Antibody side chains at a mixed polar and nonpolar site on a DUF3553 protein

This site asks a binder to handle several kinds of chemistry at once. Its strands place arginine, lysine and glutamine alongside phenylalanine and glycine, while its loops carry prolines and glutamates. An antibody has to cover the nonpolar parts while compensating the charged and polar groups for the water they lose.

The target is a DUF3553 domain-containing protein from Alphaproteobacteria: MPQREFSSHFAPGDFVRHPERPEWGLGRIQSAHGARLTATFENAGKQSINAEAISLVRIEPPEAE

The starting binder is an antibody Fv: VH: QVQLVESGGGVVQPGRSLRLSCAASGFTFSDYDMHWVRQAPGKGLEWVAVIIHGTNRKYSVDSVKGRFTISRDNSKNTLFLQMNSLRAEDTAVYYCAKFSINPGEDSDLDVWGQGTTVTVSS VL: QSVLTQPPSVSAAPGQKVTISCSGSSSNIENNDNSWYQQLPGTAPKLLIYDDDKRPSGIPDRFSGSKSGTSTTLGITGLQTGDEADYYCGTNLLIKARVVFGGGTKLTVL

Predicted starting complex, target first:
Amino acid sequence: MPQREFSSHFAPGDFVRHPERPEWGLGRIQSAHGARLTATFENAGKQSINAEAISLVRIEPPEAE
Amino acid sequence: QVQLVESGGGVVQPGRSLRLSCAASGFTFSDYDMHWVRQAPGKGLEWVAVIIHGTNRKYSVDSVKGRFTISRDNSKNTLFLQMNSLRAEDTAVYYCAKFSINPGEDSDLDVWGQGTTVTVSS
Amino acid sequence: QSVLTQPPSVSAAPGQKVTISCSGSSSNIENNDNSWYQQLPGTAPKLLIYDDDKRPSGIPDRFSGSKSGTSTTLGITGLQTGDEADYYCGTNLLIKARVVFGGGTKLTVL
């Protein structure tokens, strides 16, 4: 099975931030179908993001301990 | 057939070391976060450690920090848990588990191994 | 002492329905995806419910999950003697890259 249905610049498991919602904290991509992203944020739960309207920022996974 | 098989358990004295292995097959191992979960005799499940796909970033429960190290060898489809300075409270069955986040697949800890038993006793 | 609270045991007769509760908080159950695991005697855990209410392939529809606020519930209808097992709720703290488990519930089918 391929890793995802479409090619995109986000993949499930990527760590992200929302550039316009710093209060949401860190996020992690759960699904990516073209421009439609679903990500879970530590202070905002699961959110649906239109990648054509919002450019999420990919980050490295947080440092351990 | 997705499969995980643990090995390396045994009976050891406190303060000694063991290395557990988990052989994976039936999926693209390098695409997934991999976890160790343990279960002490007669007790519930306790999450122990994770290694993140792609970056090998790792996290562990506080009680094992500095003593246990999770690692993976993607070329051999194998997950490891190096357990140093073992204590009686580390006695448990140790499971490896695959964490799926991808759409169209089962999510969560969707595949578990059969477990390998570690007994830390004088 | 588990962050997620489950009753230690439940029981019901074959053919009946049972529910198993799991209580947590906004920082775990409410804001995250939740799961249920079945552990038959002497075996490894198996995923029963993911994403609060979805079943993996091969899990019959008499197993169901739900979430309300800071609690989740596993429902089992048409109980069979083979359902006798320990059941664990779990919460995916996806950002912390870990899973939190409840203390487990032993189901006895009388």

Residues are numbered sequentially along each chain, not by an antibody scheme. All structures and binding effects here are computed rather than measured. Each round is compared with the reference, meaning the best design so far.

1. Heavy-chain Y59K replaces a CDR-H2 tyrosine that hydrogen-bonds to the backbone of target Pro62 and rests against Pro62 and Ala64. The predicted outcome is a complex of about the same stability, so the start remains the reference. Lys59 only grazes target Glu65, but heavy-chain Lys65 gains a salt bridge to that glutamate and heavy-chain His53 meets target Gly13. These gains may offset the loss of the tyrosine.

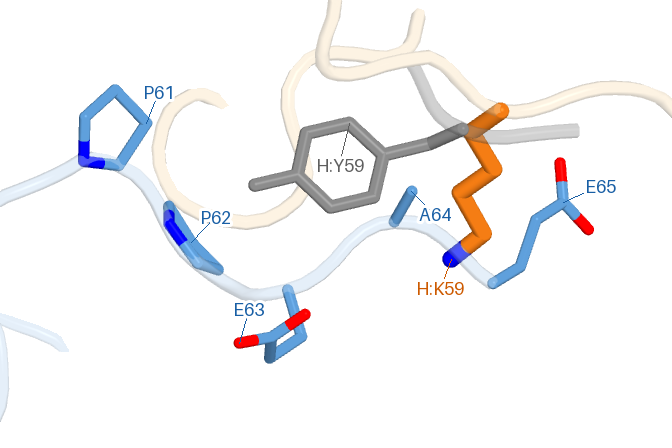
Heavy-chain Y59K, with the old side chain in gray, the new one in orange and target Pro61 through Glu65 in blue. Each close-up shows one of several predicted models, with close polar atoms joined by dashes; the discussion ignores those that don't recur across predictions.

2. Heavy-chain I52L changes a CDR-H2 isoleucine that only just reaches target Phe15, Arg28 and Pro61. Relative to the reference, it is predicted to strengthen the association, and it is carried forward. Leu52 settles against Phe15 and Pro61. Elsewhere, heavy-chain Arg57 gains a hydrogen bond to the target Pro62 backbone, and light-chain Asn31 meets target Gly45. Moving the branch one carbon outward probably fits this nonpolar patch better.

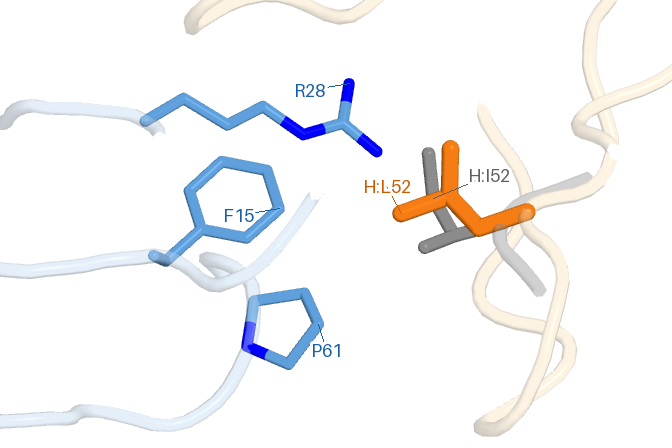
Heavy-chain I52L with target Phe15, Arg28 and Pro61.

3. Heavy-chain D33L removes the CDR-H1 aspartate that forms a salt bridge with target Arg28. In this variant, the binder's predicted hold is far weaker, and Asp33 stays. No reliable pose emerges, so the new contacts are unknown. A likely cause is that leucine leaves the arginine's charge without its partner.

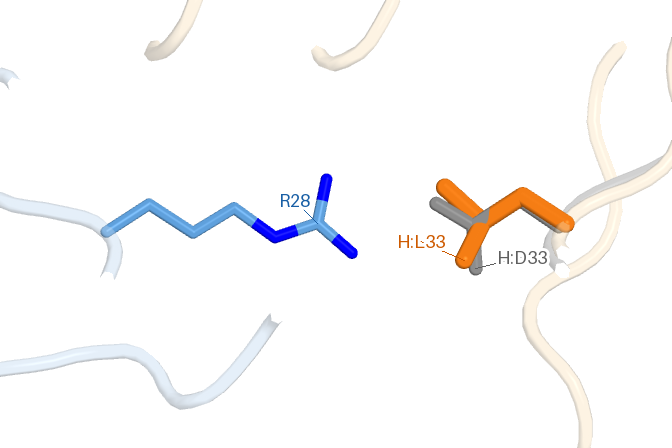
Heavy-chain D33L laid onto the earlier design's pose, with target Arg28.

4. Heavy-chain R57K changes a CDR-H2 arginine that hydrogen-bonds to the backbone of target Pro61 and Pro62, lies against Pro61 and forms a salt bridge with Glu63. The sequence containing it is predicted to bind more tightly and becomes the reference. Lys57 gives up the hydrogen bonds, keeps the Pro61 contact and the salt bridge, and also lies against Glu63. The slimmer cation may sit more comfortably along this loop.

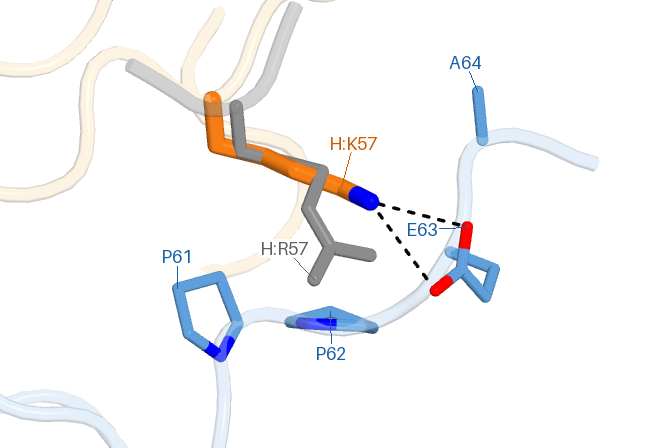
Heavy-chain R57K with target Pro61 through Ala64.

5. Heavy-chain Y59F/light-chain N32H alters the tyrosine that bonds to the target Pro62 backbone and touches Ala64, plus a CDR-L1 asparagine that brushes target Thr40. The pair sharply reduces predicted affinity and is dropped. Phe59 contacts Pro62 and Ala64 without the hydrogen bond, and His32 has no lasting target contact. Heavy-chain Lys57 stops packing against target Glu63, though heavy-chain Lys65 reaches target Glu65. The missing hydroxyl may matter, but its effect cannot be separated from the histidine's.

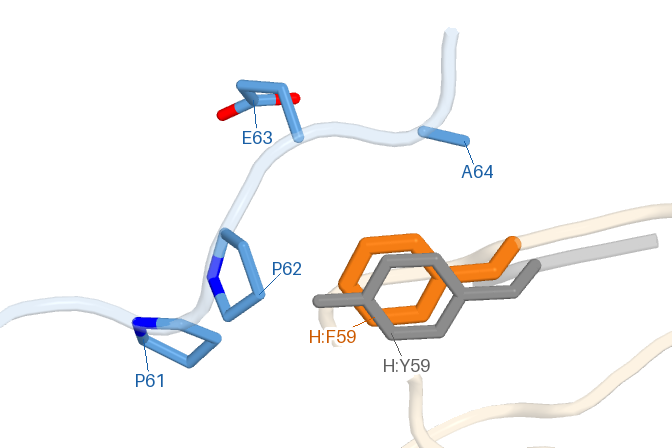
Heavy-chain Y59F with target Pro61 through Ala64.

6. Light-chain L94N replaces a CDR-L3 leucine that lies across target Arg28 and Gln30 and hydrogen-bonds to Arg28 through its backbone. The computed outcome is a greatly destabilized complex, so Leu94 stays. Asn94 only skims target Phe15, Arg28 and Gln30. Light-chain Asn31 also loses target Gly45, and light-chain Asp33 loses its hydrogen bond to Gln30. Arginine and glutamine have hydrocarbon stems, which a nonpolar side chain probably covers better than a small amide does.

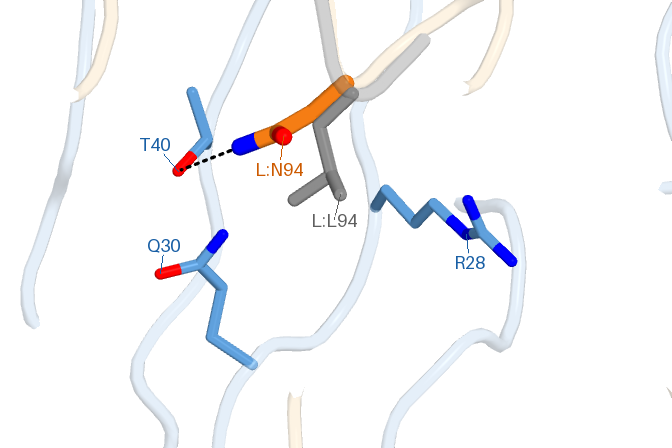
Light-chain L94N with target Arg28, Gln30 and Thr40.

7. Heavy-chain D110N neutralizes a CDR-H3 aspartate that has no persistent contact with the target. Compared with the reference, it strengthens the modelled association and is kept. Asn110 makes no regular contact either, although light-chain Ile95 now touches target Phe15. The contacts do not readily explain the gain, which could reflect loop shape or overall charge.

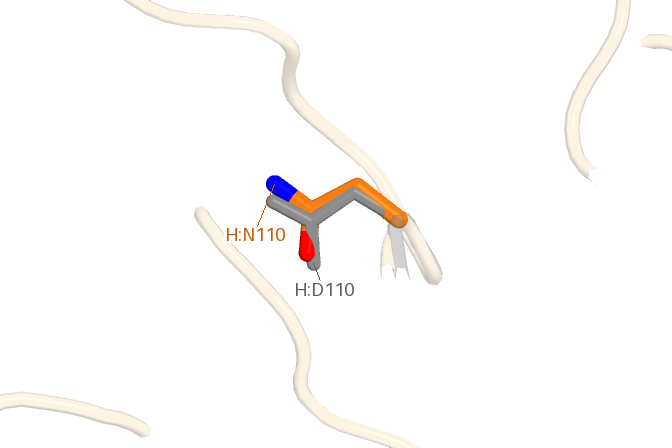
Heavy-chain D110N, with no target residue close enough to be drawn.

8. Light-chain N31K changes a CDR-L1 asparagine that hydrogen-bonds to the backbone of target Glu42 and touches Asn43 and Gly45. In this variant, the expected hold on the target is essentially unchanged, and the reference stands. Lys31 retains only the Asn43 contact. Either the lost interactions contribute little, or a positive charge near Glu42 makes up for them.

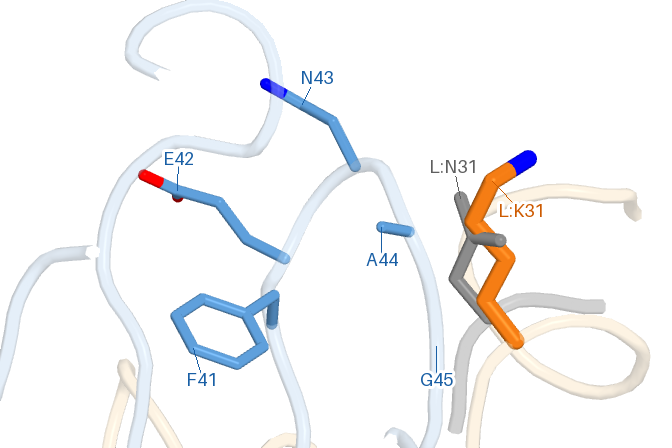
Light-chain N31K with target Phe41 through Gly45.

9. Heavy-chain I101F/light-chain N31R changes that same asparagine along with a CDR-H3 isoleucine, which contacts target Pro12, Arg28 and Gln30 and bonds to Gln30 through its backbone. This sequence is predicted to bind more loosely and is set aside. Phe101 touches target Pro12, Gly13 and Arg28 but loses Gln30, while Arg31 keeps only Gly45. Heavy-chain Tyr59 and Pro103 lose their packing against target Pro62 and Gln30, respectively, and the salt bridge from light-chain Asp51 to target Lys46 disappears. The larger residues may shift the interface, though neither can be blamed alone.

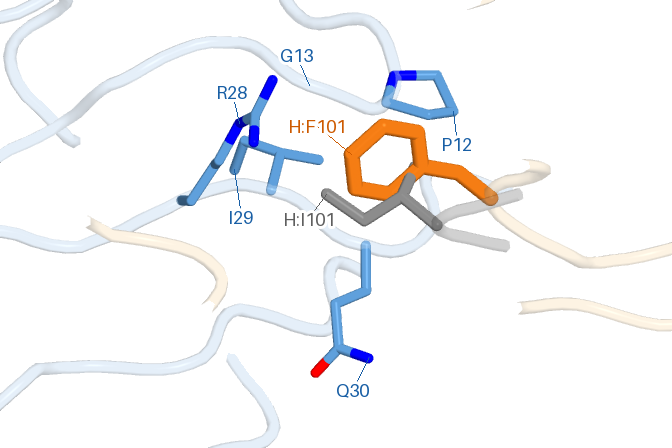
Heavy-chain I101F with target Pro12, Gly13, Arg28, Ile29 and Gln30.

10. Heavy-chain I101L/N102R replaces the same isoleucine and its CDR-H3 neighbour, which lightly touches target Pro12, Gln30 and Ser31. The double substitution greatly reduces computed affinity and is not kept. Leu101 holds only Pro12, and Arg102 finds no stable partner. In CDR-H2, Leu52, Lys57 and Tyr59 lose packing against target Phe15, Glu63 and Pro62, respectively. Both replacements of Ile101 lose Gln30, suggesting that its shape matters, but each comes with a second change.

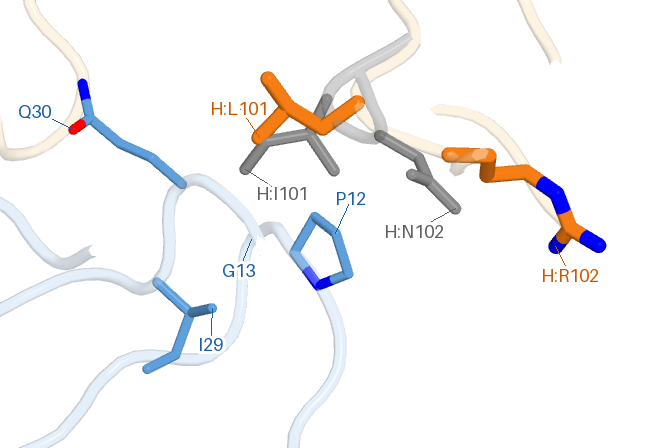
Heavy-chain I101L/N102R, with the old binder laid onto the new pose, beside target Pro12, Gly13, Ile29 and Gln30.

11. Light-chain L94I/I95T changes adjacent CDR-L3 residues. Leu94 currently contacts target Arg28, Gln30 and Thr40, while Ile95 spans target Phe15, Leu26, Gly27, Arg28 and Glu42. The pair leaves the complex's predicted stability about where it was and is not adopted. Ile94 preserves the leucine's contacts, including the backbone hydrogen bond. Thr95 keeps just Leu26 and Gly27, and heavy-chain Tyr59 loses its packing against target Pro62. Position 94 seems to accept a similar aliphatic residue, and the wider reach of Ile95 may add little.

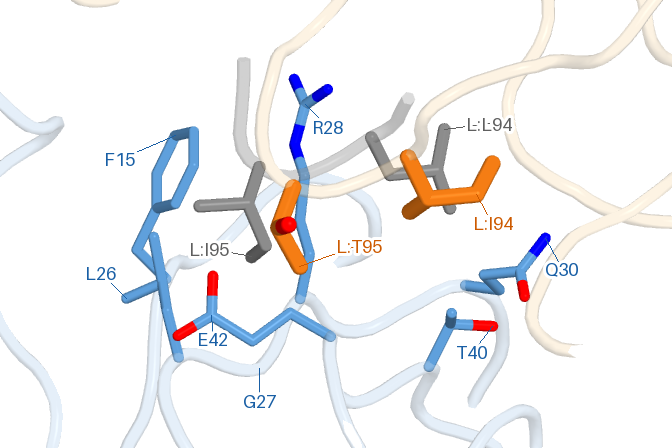
Light-chain L94I/I95T with target Phe15, Leu26, Gly27, Arg28, Gln30, Thr40 and Glu42.

12. Light-chain D51E lengthens the CDR-L2 aspartate that forms a salt bridge with target Lys46. Relative to the reference, it does not appreciably alter the predicted association, so Asp51 remains. Glu51 makes only marginal contact with Lys46. This bridge may be dispensable, perhaps because light-chain Asp33 can also pair with that lysine.

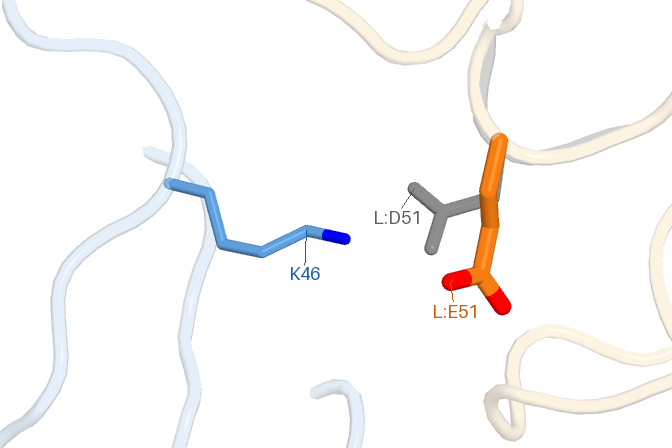
Light-chain D51E with target Lys46.

13. Heavy-chain Y59V puts a short, branched residue in place of the tyrosine that bonds to the target Pro62 backbone and rests on Pro62 and Ala64. The binder's modelled hold is weaker, and the change is dropped. Val59 reaches only Ala64. Heavy-chain Lys57 gains a hydrogen bond to the Pro62 backbone but loses its salt bridge to target Glu63, and heavy-chain Leu52 loses target Pro61. Valine is probably too short to support this target loop in the same way.

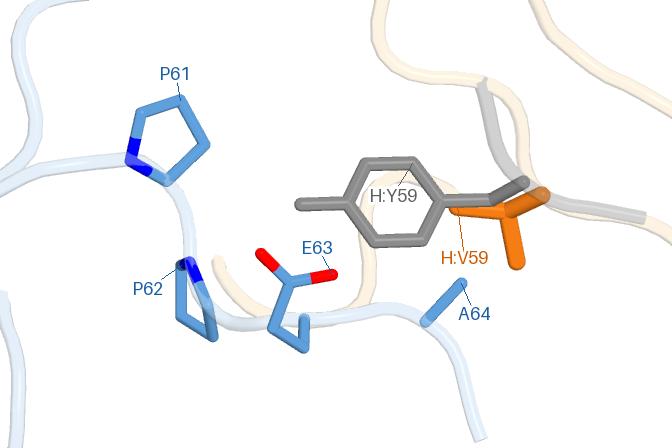
Heavy-chain Y59V with target Pro61 through Ala64.

14. Heavy-chain D108G/light-chain I95T replaces a CDR-H3 aspartate with no lasting target contact and the isoleucine that spans target Phe15, Leu26, Gly27, Arg28 and Glu42. The sequence containing both is predicted to bind more tightly and becomes the reference. Gly108 has no regular contact, Thr95 keeps only Leu26 and Gly27, and heavy-chain Pro103 loses target Gln30, so the contacts do not explain the gain. Since I95T belongs to a neutral pair in round 11, altered charge or flexibility at position 108 is a plausible cause, but neither change is tested alone.

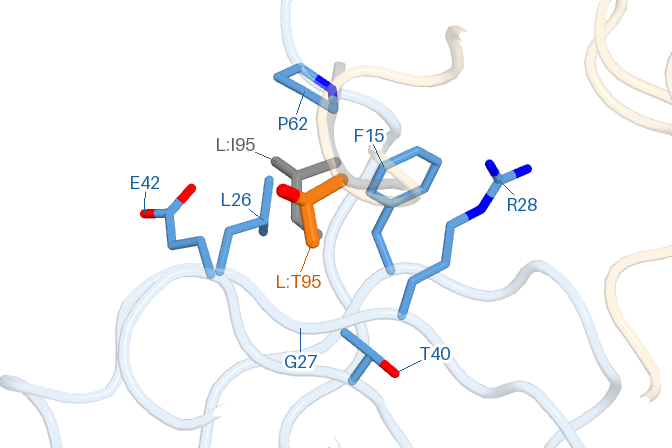
Light-chain I95T with target Phe15, Leu26, Gly27, Arg28, Thr40, Glu42 and Pro62.

15. Heavy-chain Y59N exchanges the tyrosine, still hydrogen-bonded to target Pro62 and lying against Pro62 and Ala64, for a small amide. The substitution reduces predicted affinity, and Tyr59 stays. Asn59 touches only Ala64. Heavy-chain Lys57 gains a hydrogen bond to the target Pro61 backbone, light-chain Leu94 meets target Thr40, and light-chain Thr95 bonds to target Glu42, apparently without making up the loss. With valine also worse and the longer lysine tolerated, reach may be what counts here.

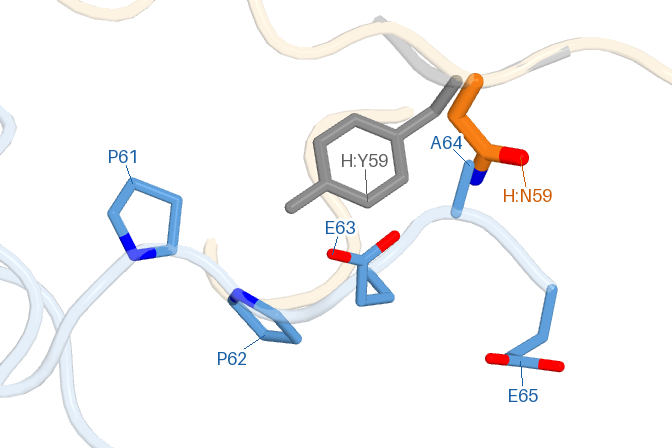
Heavy-chain Y59N with target Pro61 through Glu65.

16. Heavy-chain H53G removes a CDR-H2 side chain that only brushes target Pro12 and Gly13. The computed outcome is a complex about as stable as before, and the reference keeps His53. Gly53 makes no sustained contact, which suggests that the histidine ring contributes little.

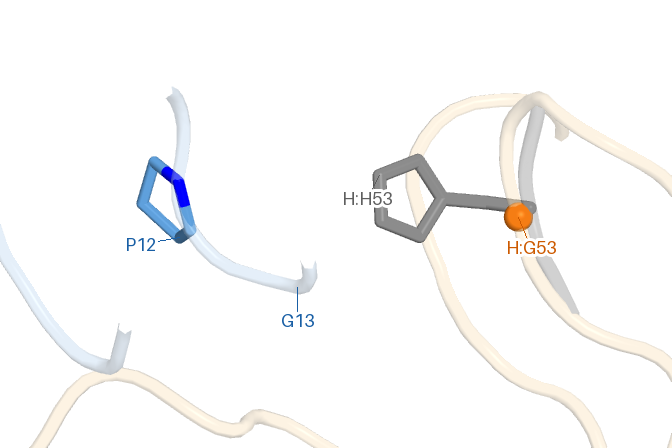
Heavy-chain H53G with target Pro12 and Gly13.

17. Light-chain L94G/T95H replaces the leucine lying on target Arg28 and Gln30 and the threonine lying on target Leu26 and Gly27. Relative to the reference, the pair greatly weakens the predicted association and is rejected. Gly94 keeps the backbone hydrogen bond to Arg28 but none of the packing. His95 touches target Leu26 and Glu42, and heavy-chain Pro103 regains Gln30. As in round 6, lost nonpolar cover is a likely cause, although the histidine may contribute.

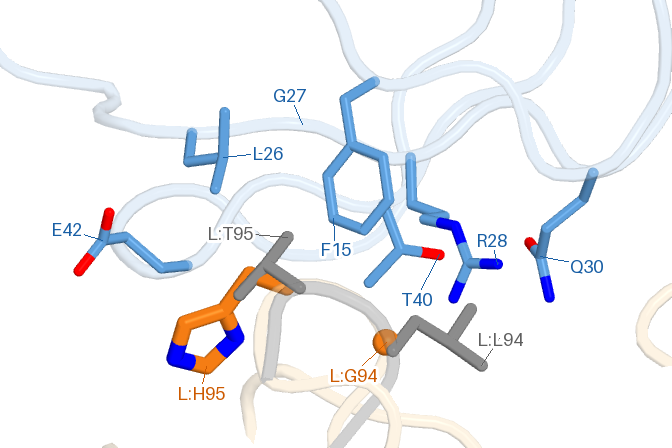
Light-chain L94G/T95H with target Phe15, Leu26, Gly27, Arg28, Gln30, Thr40 and Glu42.

The best design of the series carries heavy-chain I52L/R57K/D108G/D110N and light-chain I95T. It is predicted to bind far better than the start, and its interface is modelled with confidence.

Its sequence is: VH: QVQLVESGGGVVQPGRSLRLSCAASGFTFSDYDMHWVRQAPGKGLEWVAVILHGTNKKYSVDSVKGRFTISRDNSKNTLFLQMNSLRAEDTAVYYCAKFSINPGEDSGLNVWGQGTTVTVSS VL: QSVLTQPPSVSAAPGQKVTISCSGSSSNIENNDNSWYQQLPGTAPKLLIYDDDKRPSGIPDRFSGSKSGTSTTLGITGLQTGDEADYYCGTNLLTKARVVFGGGTKLTVL

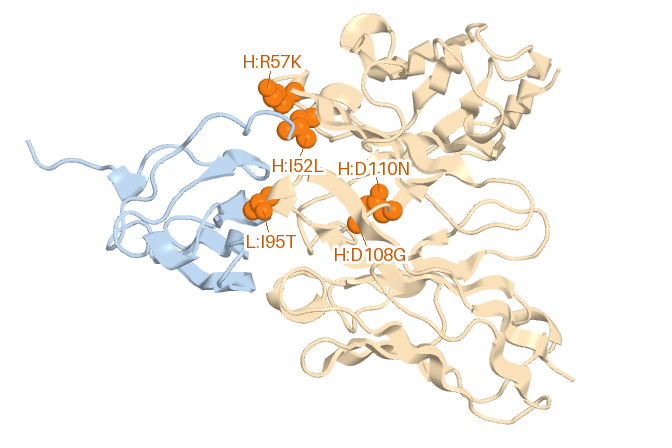
The whole final complex, with the target in pale blue, the binder in pale orange and the side chains that differ from the start as orange spheres.

Against this target, the predictions favor giving Arg28 and Gln30 both polar partners and nonpolar cover. That means an aspartate at heavy-chain 33 for the arginine's charge and a leucine or isoleucine at light-chain 94 across both side chains. Heavy-chain Ile101 also looks worth keeping, though the evidence comes from paired changes. Light-chain Asp33 engages target Gln30 and Lys46 in the model but is never varied.

Along target Phe15 and the Pro61 to Ala64 loop, the predictions favor leucine at heavy-chain 52, lysine at 57 and a long side chain at 59, where tyrosine supplies both packing and a hydrogen bond. They also lean toward neutral residues at heavy-chain 110 and possibly 108, despite the lack of direct contact. Heavy-chain 53 and light-chain 31, 51 and 95 appear to allow some variation. The changes to avoid are replacing the acid at heavy-chain 33 with a hydrophobe, making light-chain 94 polar or very small, and putting a short residue at heavy-chain 59.